# Fitting an antibody to the surface of IspD

An isoleucine, flanked by a lysine and a tyrosine, marked a loop of the target, 2-C-methyl-D-erythritol 4-phosphate cytidylyltransferase (IspD) from Wigglesworthia glossinidia brevipalpis. The binder was an antibody Fv. Every complex described here was modeled, and every outcome was a prediction, not a measurement.

Target sequence: MINHPEIIVIFPAAGIGKRMGYKYPKQYIKIKNKTILEHSISLFIDKIYVKKILIAINKKDYWFNKLSILKNKKINIVIGGKSRTESVISALKFVSKVDWVLVHDAVRPCLHKNDLNKLLKVINISPFGAILAAPIYDTVKKSYGNFISHTIKRNKLWRALTPQLFNLKILINCLKIITSKGEIITDESSALEKCGYKLNLVHGRSDNIKITYPEDLNFANFFINNIKE

Starting design: VH: QVQLVQSGAEVKKPGSSVKVSCKASGGTFSDYAMHWVRQAPGQGLEWIGYIIPIFGTAEYNQKFKDKATITADESTNTAYMELSSLRSEDTAVYYCARWSYDSEGYDFDYWGQGTLVTVSS VL: DIQMTQSPSTLSASVGDRVTITCSASSSISDMHWYQQKPGKAPKLLIYAASSLESGVPARFSGSGSGTEFTLTISSLQPDDFATYYCQQYNSYPYTFGQGTKVEVK

Structure prediction before any mutation:
């Protein structure tokens, strides 16, 4: 009876964040009285087309149960795995009756509504999916040990962002193939690439940052103030 | 704050059609459902349907699927409802609305001022 | 379709009275709202999710109930409260309203 797309959003959140130097997972660090995880989820909660939000957490996660966001009926937890890929696969076991999924980093709290909307419009034009991406400004160098090997031509190069939008059945099949070969991937779009699927690039904002290092907290604090437009 | 402003009252003859507009201001149009509800004189409220502008697809109460066509124009932040084959029974005030009922994270409620459509011979 | 039946259809009351309006659903629901409507105006949300008070709504309004039976209560009626009240379910499509309860001056 529903004619608009229904979408399930997956947040792989089982990581520990070793690069931040904290003893607890970085997605639980607070900015403006909300955790980074809560900021990353907040844009999706109030959308009628978001059927369910699946958060893959570490089996020894002691922090998630204290979050007020748990009261939202859209929020469901699953136990993630040792890798991002295993965590996404674990969440996909609970996905049914939708054609499309979004995968979003638990530590990207600065996503703008307009970027999400542009990404979602790809449903009307692609059977496969799309990612948000931003151009590379800096010169890119390939290393050999501690030395510069050479400069990589940066035209037509993009930083991959999230959310990433995928046809559900295609994503499941590609992830099965990649894991059966023992390949390691850093994002879900590369699984589809390796299976020969053509994904759209959607130009997103450079301030859709992934919190990776302690200094990124200052940037996120600034950017969060400015995304409520 | 979101504000919904509807087009003005219409007087129509039976068999004709009418297109009511609902313009949103205050920012958030494309990613929220815009609902339509009618109220005949002296009667209660009836839900007609909604549209989510970014997808361009509308959902209808079965009672109205052959009567109403709901569309949206993101460039002008305006939703439309066209009523066809008008009969005197279609005389009503027609509201557009954005409701908190569709999300557990919403606790706000926005309605247009209403558009009276009168169908008389 | 889920039918919403309000009782009473009309209620005469005086300022200061405790007013109780009931709404019965034809099947068990959890997703319902209460609205107030004054003549010539759009409806206004009073109570969401059966019992939660909308921002800016006076504390004299309260909602209760579960399953198939729901109640709107005005603890001490004020002049501004003479209006028509509707319940609405959003548990399943089509969304449906009760027929309304008019609260009028005794």
């Amino acid at each position: 009876m529903i004619n608009h797309p229904e979408i399930i959003v997956i947040f792989p959140a089982a990581g520990i964040g070793k690069r931040m130097g904290y003893k607890y997972p970085k997605q639980y660090i607070k900015i403006k009285n909300k955790t980074i995880l809560e900021h990353s989820i907040s844009l999706f909660i109030d959308k009628i087309y978001v059927k369910k939000i699946l958060i893959a957490i570490n089996k020894k996660d002691y922090w998630f149960n204290k979050l007020s966001i748990l009261k939202n009926k859209k929020i469901n937890i699953v136990i993630g795995g040792k890798s991002r890929t295993e965590s996404v696969i674990s969440a996909l076991k609970f996905v049914s009756k939708v054609d499309w999924v979004l995968v979003h980093d638990a530590v990207r709290p600065c996503l703008h509504k307009n970027d999400l909307n542009k990404l979602l419009k790809v449903i009307n034009i692609s059977p496969f999916g799309a990612i948000l991406a931003a151009p590379i400004y800096d010169t890119v160098k390939k290393s050999y040990g501690n030395f510069i090997s050479h400069t990589i031509k940066r035209n037509k190069l993009w930083r991959a962002l999230t959310p990433q939008l995928f046809n559900l059945k295609i994503l499941i099949n590609c992830l099965k193939i990649i894991t059966s070969k023992g390949e390691i991937i850093t994002d879900e779009s590369s699984a589809l690439e390796k299976c020969g699927y053509k994904l759209n690039l959607v130009h997103g904002r450079s301030d859709n940052i992934k919190i990776t290092y302690p200094e990124d907290l200052n940037f996120a604090n600034f950017f969060i103030n400015n995304i409520k437009e | 704050q979101v504000q919904l402003v509807q087009s003005g009252a219409e007087v129509k003859k039976p068999g004709s059609s009418v297109k009511v507009s609902c313009k949103a201001s205050g920012g958030t149009f494309s990613d929220y459902a815009m609902h339509w509800v009618r109220q005949a004189p002296g009667q209660g409220l009836e839900w007609i349907g909604y549209i989510i502008p970014i997808f361009g697809t509308a959902e209808y109460n079965q009672k109205f699927k052959d009567k109403a066509t709901i569309t949206a124009d993101e460039s002008t932040n305006t939703a439309y409802m066209e009523l066809s084959s008008l009969r005197s029974e279609d005389t009503a005030v027609y509201y557009c609305a954005r409701w908190s009922y569709d999300s557990e994270g919403y606790d706000f409620d926005y309605w247009g001022q209403g558009t009276l459509v009168t169908v008389s011979s | 379709d889920i039918q919403m039946t309000q009782s009473p259809s009309t209620l005469s009351a005086s300022v200061g009275d405790r007013v109780t309006i009931t709404c019965s659903a034809s099947s068990s629901i959890s997703d319902m709202h209460w609205y107030q409507q004054k003549p010539g105006k759009a409806p206004k949300l009073l109570i969401y999710a059966a019992s939660s008070l909308e921002s800016g709504v006076p504390a004299r309004f309260s909602g209760s109930g579960s399953g198939t039976e729901f109640t709107l209560t005005i603890s001490s009626l004020q002049p501004d409260d003479f209006a028509t009240y509707y319940c609405q379910q959003y548990n399943s499509y089509p969304y449906t309203f009760g027929q309304g309860t008019k609260v009028e001056v005794k």

Binder residues are marked VH or VL and numbered sequentially along each chain; unmarked residues belong to the target.

## The VH loops CDR-H2 and CDR-H3

Trial 1 made VH Trp99→Tyr/Ser100→Glu/Glu104→Ser in CDR-H3. The starting design had no reliable placement on the target, so the old residues had no assignable contacts. Predicted binding stayed equally poor, and the start remained the working design.

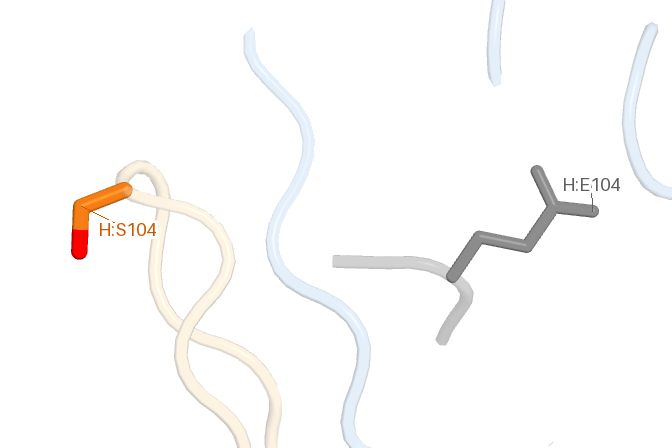
VH Glu104→Ser is shown with the old binder overlaid on the new placement; close-ups color old side chains gray, new ones orange and target residues blue, though none lay near enough here. Dashes in these pictures mark polar contacts in a single prediction; the discussion ignores those that don't recur across predictions.

Trial 2 combined VH Ile52→Val/Ala58→Tyr/Glu104→Gln, again with no established contacts to lose. The prediction was no better. The antibody still found no definite site, and the mutations were dropped.

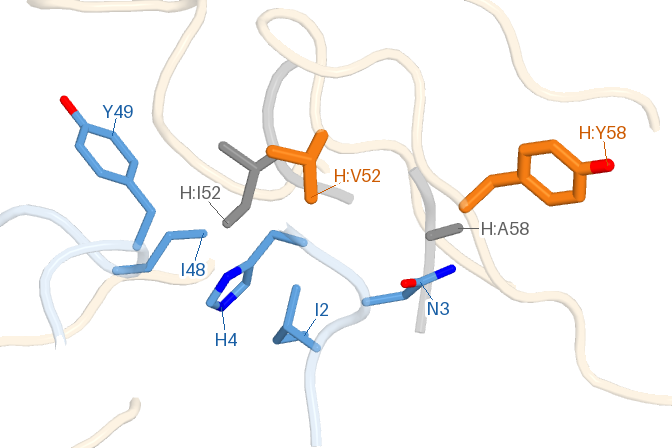
VH Ile52→Val/Ala58→Tyr appears with target Ile2, Asn3, His4, Ile48 and Tyr49.

Trial 3 rewrote the still unplaced CDR-H3 with VH Trp99→Glu/Ser100→Gly/Asp102→Glu/Asp107→Leu. Predicted affinity rose, and this became the working design. A defined complex emerged, with VH Glu99 against Ile48, while the other three new residues made no lasting contact. Removing a bulky tryptophan and adding a flexible glycine may have let the loop settle, but no single mutation could be credited.

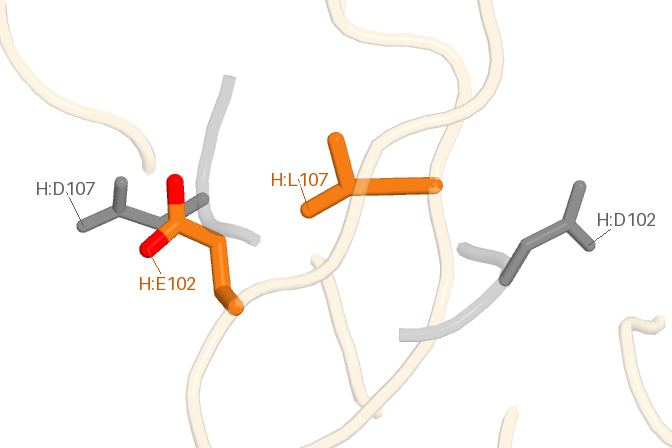
VH Asp102→Glu/Asp107→Leu is shown with the old binder overlaid on the new placement and no target residue nearby.

Trial 4 tested VH Gly105→Asp, at a residue that did not consistently reach the target. The result was a predicted loss, and the complex was no longer well defined. Contacts did not explain this; perhaps the loop needed a backbone shape that glycine adopts easily, or tolerated the added charge poorly.

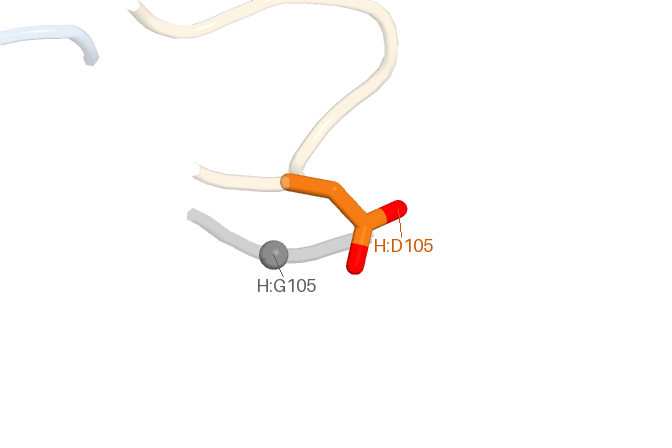
VH Gly105→Asp is shown with no target residue close enough to draw.

## CDR-H1 and CDR-H3, near Asn117 and Lys73

Trial 5 paired VH Gly27→Tyr/Glu104→Ser. The glycine had no stable target partner, and the glutamate only grazed Lys73. Predicted affinity fell. The antibody lost its defined placement, possibly because a large ring disturbed CDR-H1, although this trial could not separate the two mutations.

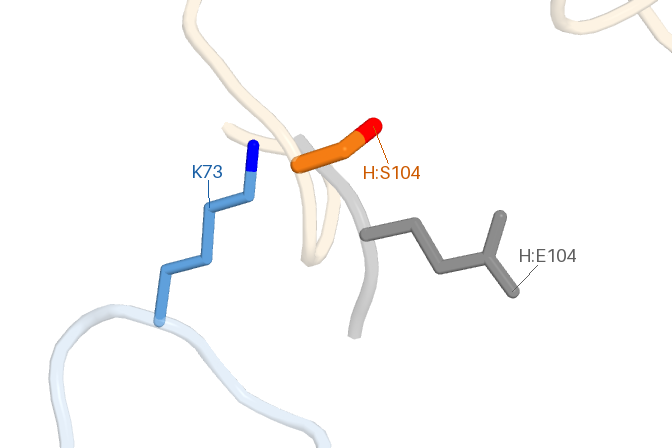
VH Glu104→Ser appears beside target Lys73.

Trial 6 made VH Ser30→Thr/Glu104→Ser, at residues that brushed Asn117 and Lys73, respectively. The pair was predicted to be helpful and entered the working design. VH Thr30 hydrogen-bonded to Asn117, while VH Ser104 stayed at the fringe of Lys73. Elsewhere, VH Asp31 gained a backbone-to-backbone bond with Ile48 and VH Phe55 met Ile123, although VH Tyr32 lost its bond to Asp46. Threonine's branch may have oriented its hydroxyl. Since serine was tolerated at VH 104, the tyrosine became the likelier cause of the loss in trial 5.

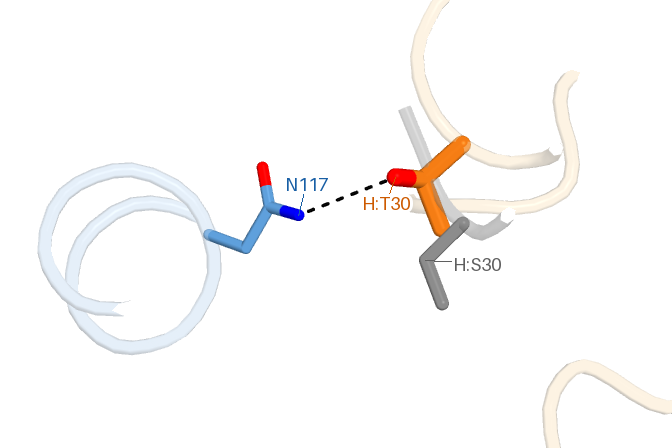
VH Ser30→Thr appears beside target Asn117.

Trial 7 introduced VH Thr30→Ser/Glu99→Leu/Ser104→Glu. The threonine had bonded to Asn117, the glutamate had bonded to His4 and rested on Ile48, and the serine had skimmed Lys73. A predicted loss followed. The antibody shifted, and VH Leu99 kept the Ile48 contact but had no polar side-chain group for His4. The Asn117 bond also disappeared. Because trial 6 was undone at the same time, leucine alone could not be blamed.

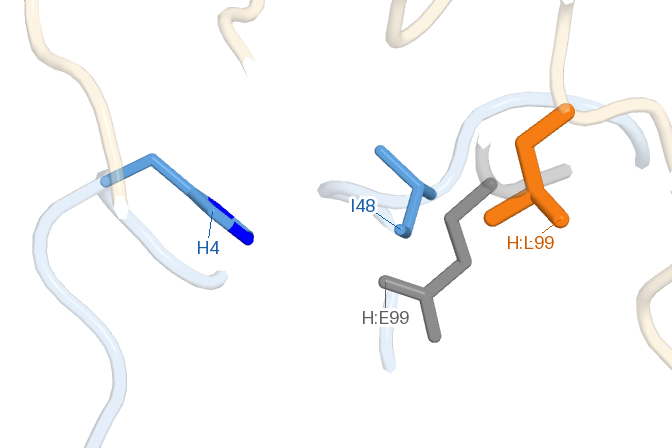
VH Glu99→Leu is drawn with target His4 and Ile48.

Trial 8 made VH Thr30→Ser/Ser103→Phe/Ser104→Glu, repeating those two reversions and replacing a serine whose backbone bonded to that of Lys73. Predicted affinity fell sharply, and no dependable complex remained. The variant differed from the well-placed trial 3 design only by VH Phe103, suggesting that the ring interfered with the loop's close approach.

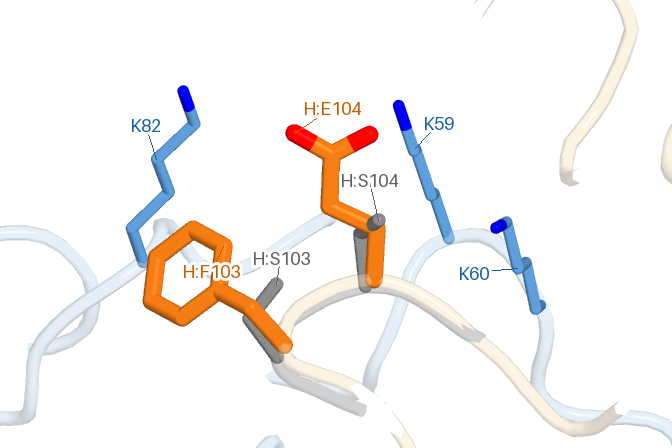
VH Ser103→Phe/Ser104→Glu is drawn with target Lys59, Lys60 and Lys82, the old binder overlaid on the new placement.

## The target's N-terminus and the Ile48 loop

Trial 9 exchanged two acids for amides, VH Glu59→Gln/Glu99→Gln. The first had no regular partner; the second had engaged His4 and Ile48. This brought a predicted gain, and both were carried forward. VH Gln59 lay against Ile2 and Asn3 and bonded to the Asn3 backbone, while VH Gln99 bonded to the Asp46 backbone. The antibody shifted, restoring the bond from VH Tyr32 to Asp46 and breaking that from VH Thr30 to Asn117. Unlike charged glutamate, glutamine can donate a side-chain hydrogen bond and avoids repulsion near an aspartate. Either mutation, or both, could have mattered.

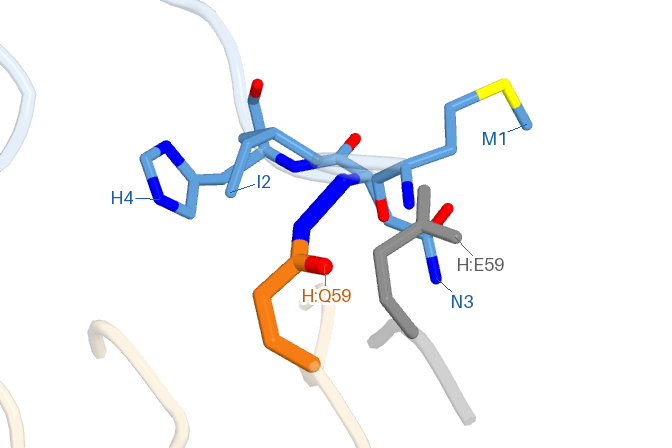
VH Glu59→Gln is drawn with target Met1, Ile2, Asn3 and His4.

Trial 10 tested VH Ile54→Leu/Thr57→Ile. The isoleucine had rested on helix residues Asn117, Leu120 and Lys121, and the threonine had lightly touched Asn3, His4 and Pro5. Predicted affinity was about unchanged, and the pair was not kept. VH Leu54 retained the helix contacts and added Tyr49, while VH Ile57 packed against Asn3 and His4. Losses elsewhere, including a bond from the VH Ala58 backbone to Asn3, may have offset this.

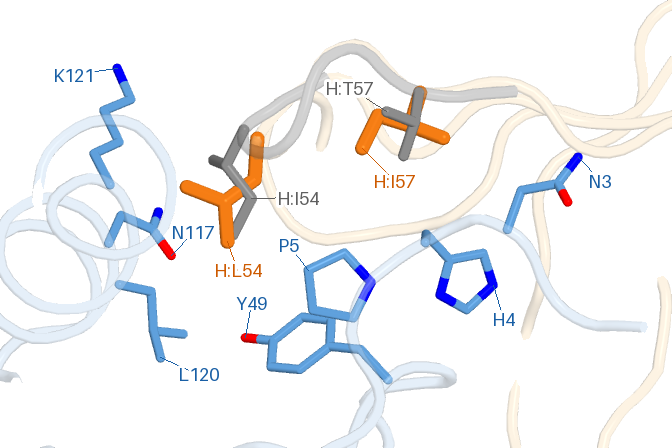
VH Ile54→Leu/Thr57→Ile appears with target Asn3, His4, Pro5, Tyr49, Asn117, Leu120 and Lys121.

Trial 11 made VH Tyr50→Pro/Tyr106→Gln. Both tyrosines had leaned on Ile48; the first also bonded to His4, and the second to Lys74 and the Lys47 backbone. The predicted loss was large, and the antibody had no clear placement. Probably neither replacement could supply tyrosine's combination of ring packing and hydrogen bonding, and proline may have distorted the backbone. Their separate costs were unknown.

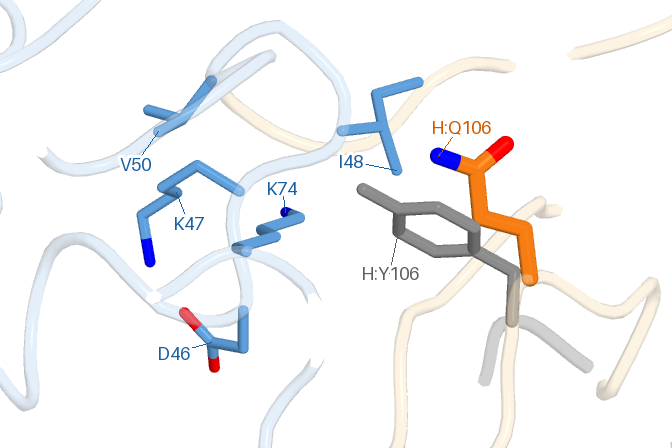
VH Tyr106→Gln appears with target Asp46, Lys47, Ile48, Val50 and Lys74.

## The VL loop CDR-L2

Trial 12 made VL Ala49→Ser, at a position with no persistent target contact. It was predicted to be harmless but offered no advantage and was not kept. The serine found no partner either, which likely explained the flat result, despite a new salt bridge from VH Asp31 to Lys113 and a lost bond from VL Ser30 to Lys73.

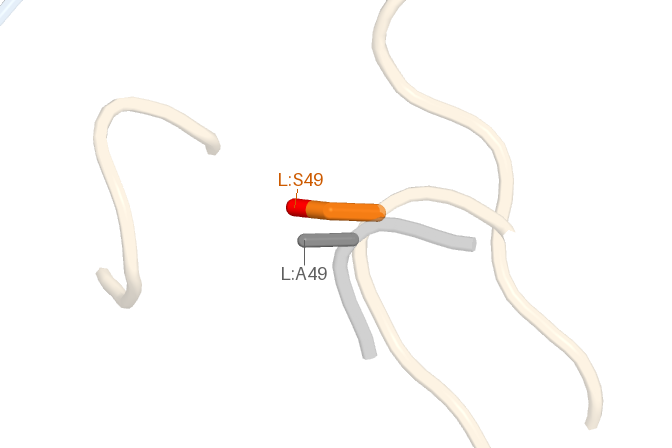
VL Ala49→Ser is shown with no target residue within drawing range.

## The VH loops around His4 and Asp46

Trial 13 combined VH Thr30→Ser/Thr57→Ile. The first threonine by then only grazed Asn117, and the second skimmed Asn3, His4 and Pro5. Predicted affinity rose, giving a new working design. VH Ser30 remained marginal, while VH Ile57 settled against Asn3 and His4. Its larger nonpolar surface was a plausible cause, but the same mutation had brought no net gain in trial 10, so the accompanying mutation apparently mattered too.

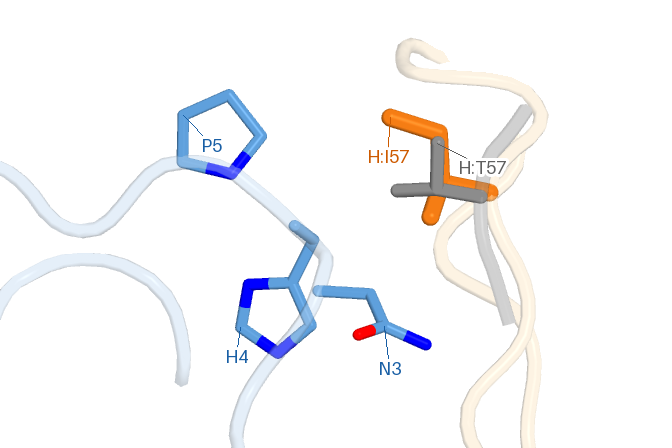
VH Thr57→Ile is drawn with target Asn3, His4 and Pro5.

Trial 14 tested VH Ile52→Ser/Tyr101→Ala. The isoleucine had contacted His4, Ile48 and Tyr49; the tyrosine had lain against Ile45, Asp46 and Lys74 and bonded to Asn72. The pair was predicted to be very harmful, leaving no trustworthy complex. The small replacements probably removed packing on both sides of Ile48, though their effects were not separated.

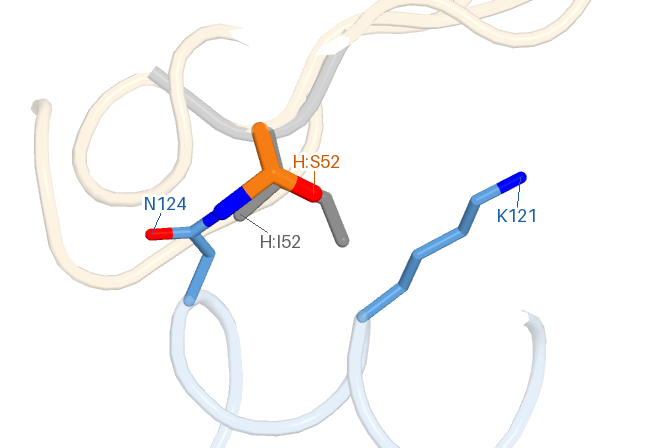
VH Ile52→Ser is drawn with target Lys121 and Asn124, the old binder overlaid on the new placement.

## The whole interface

The best design came from trial 13, with a confidently modeled interface and far better predicted binding than the start. It carried VH Thr57→Ile/Glu59→Gln/Trp99→Gln/Ser100→Gly/Asp102→Glu/Glu104→Ser/Asp107→Leu.

Final design: VH: QVQLVQSGAEVKKPGSSVKVSCKASGGTFSDYAMHWVRQAPGQGLEWIGYIIPIFGIAQYNQKFKDKATITADESTNTAYMELSSLRSEDTAVYYCARQGYESSGYLFDYWGQGTLVTVSS VL: DIQMTQSPSTLSASVGDRVTITCSASSSISDMHWYQQKPGKAPKLLIYAASSLESGVPARFSGSGSGTEFTLTISSLQPDDFATYYCQQYNSYPYTFGQGTKVEVK

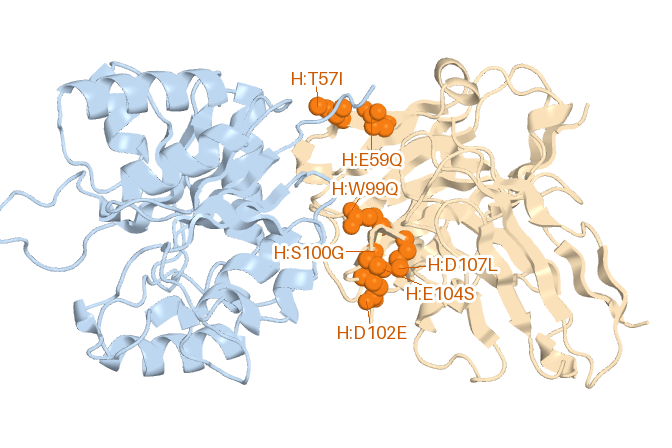
The final complex shows the target in pale blue, the binder in pale orange, and side chains differing from the start as orange spheres.

The predictions favored aromatic and aliphatic side chains around Ile48, supplied by VH Ile52, VH Tyr106 and VL Tyr90. VH Tyr50 and VH Tyr101 combined packing with hydrogen bonds nearby, and nonpolar VH Ile54 and VH Phe55 covered Tyr49 and Leu120. Acidic VH Asp31 and VH Glu74 paired with Lys47 and Lys121, respectively.

They also favored neutral amides at VH 59 and 99, tested together, for bonding to the target backbone, and isoleucine at VH 57 alongside serine at VH 30. They disfavored replacing the central tyrosines and isoleucine in the pairs tried, placing aspartate at VH 105, and probably adding large rings at VH 27 or 103.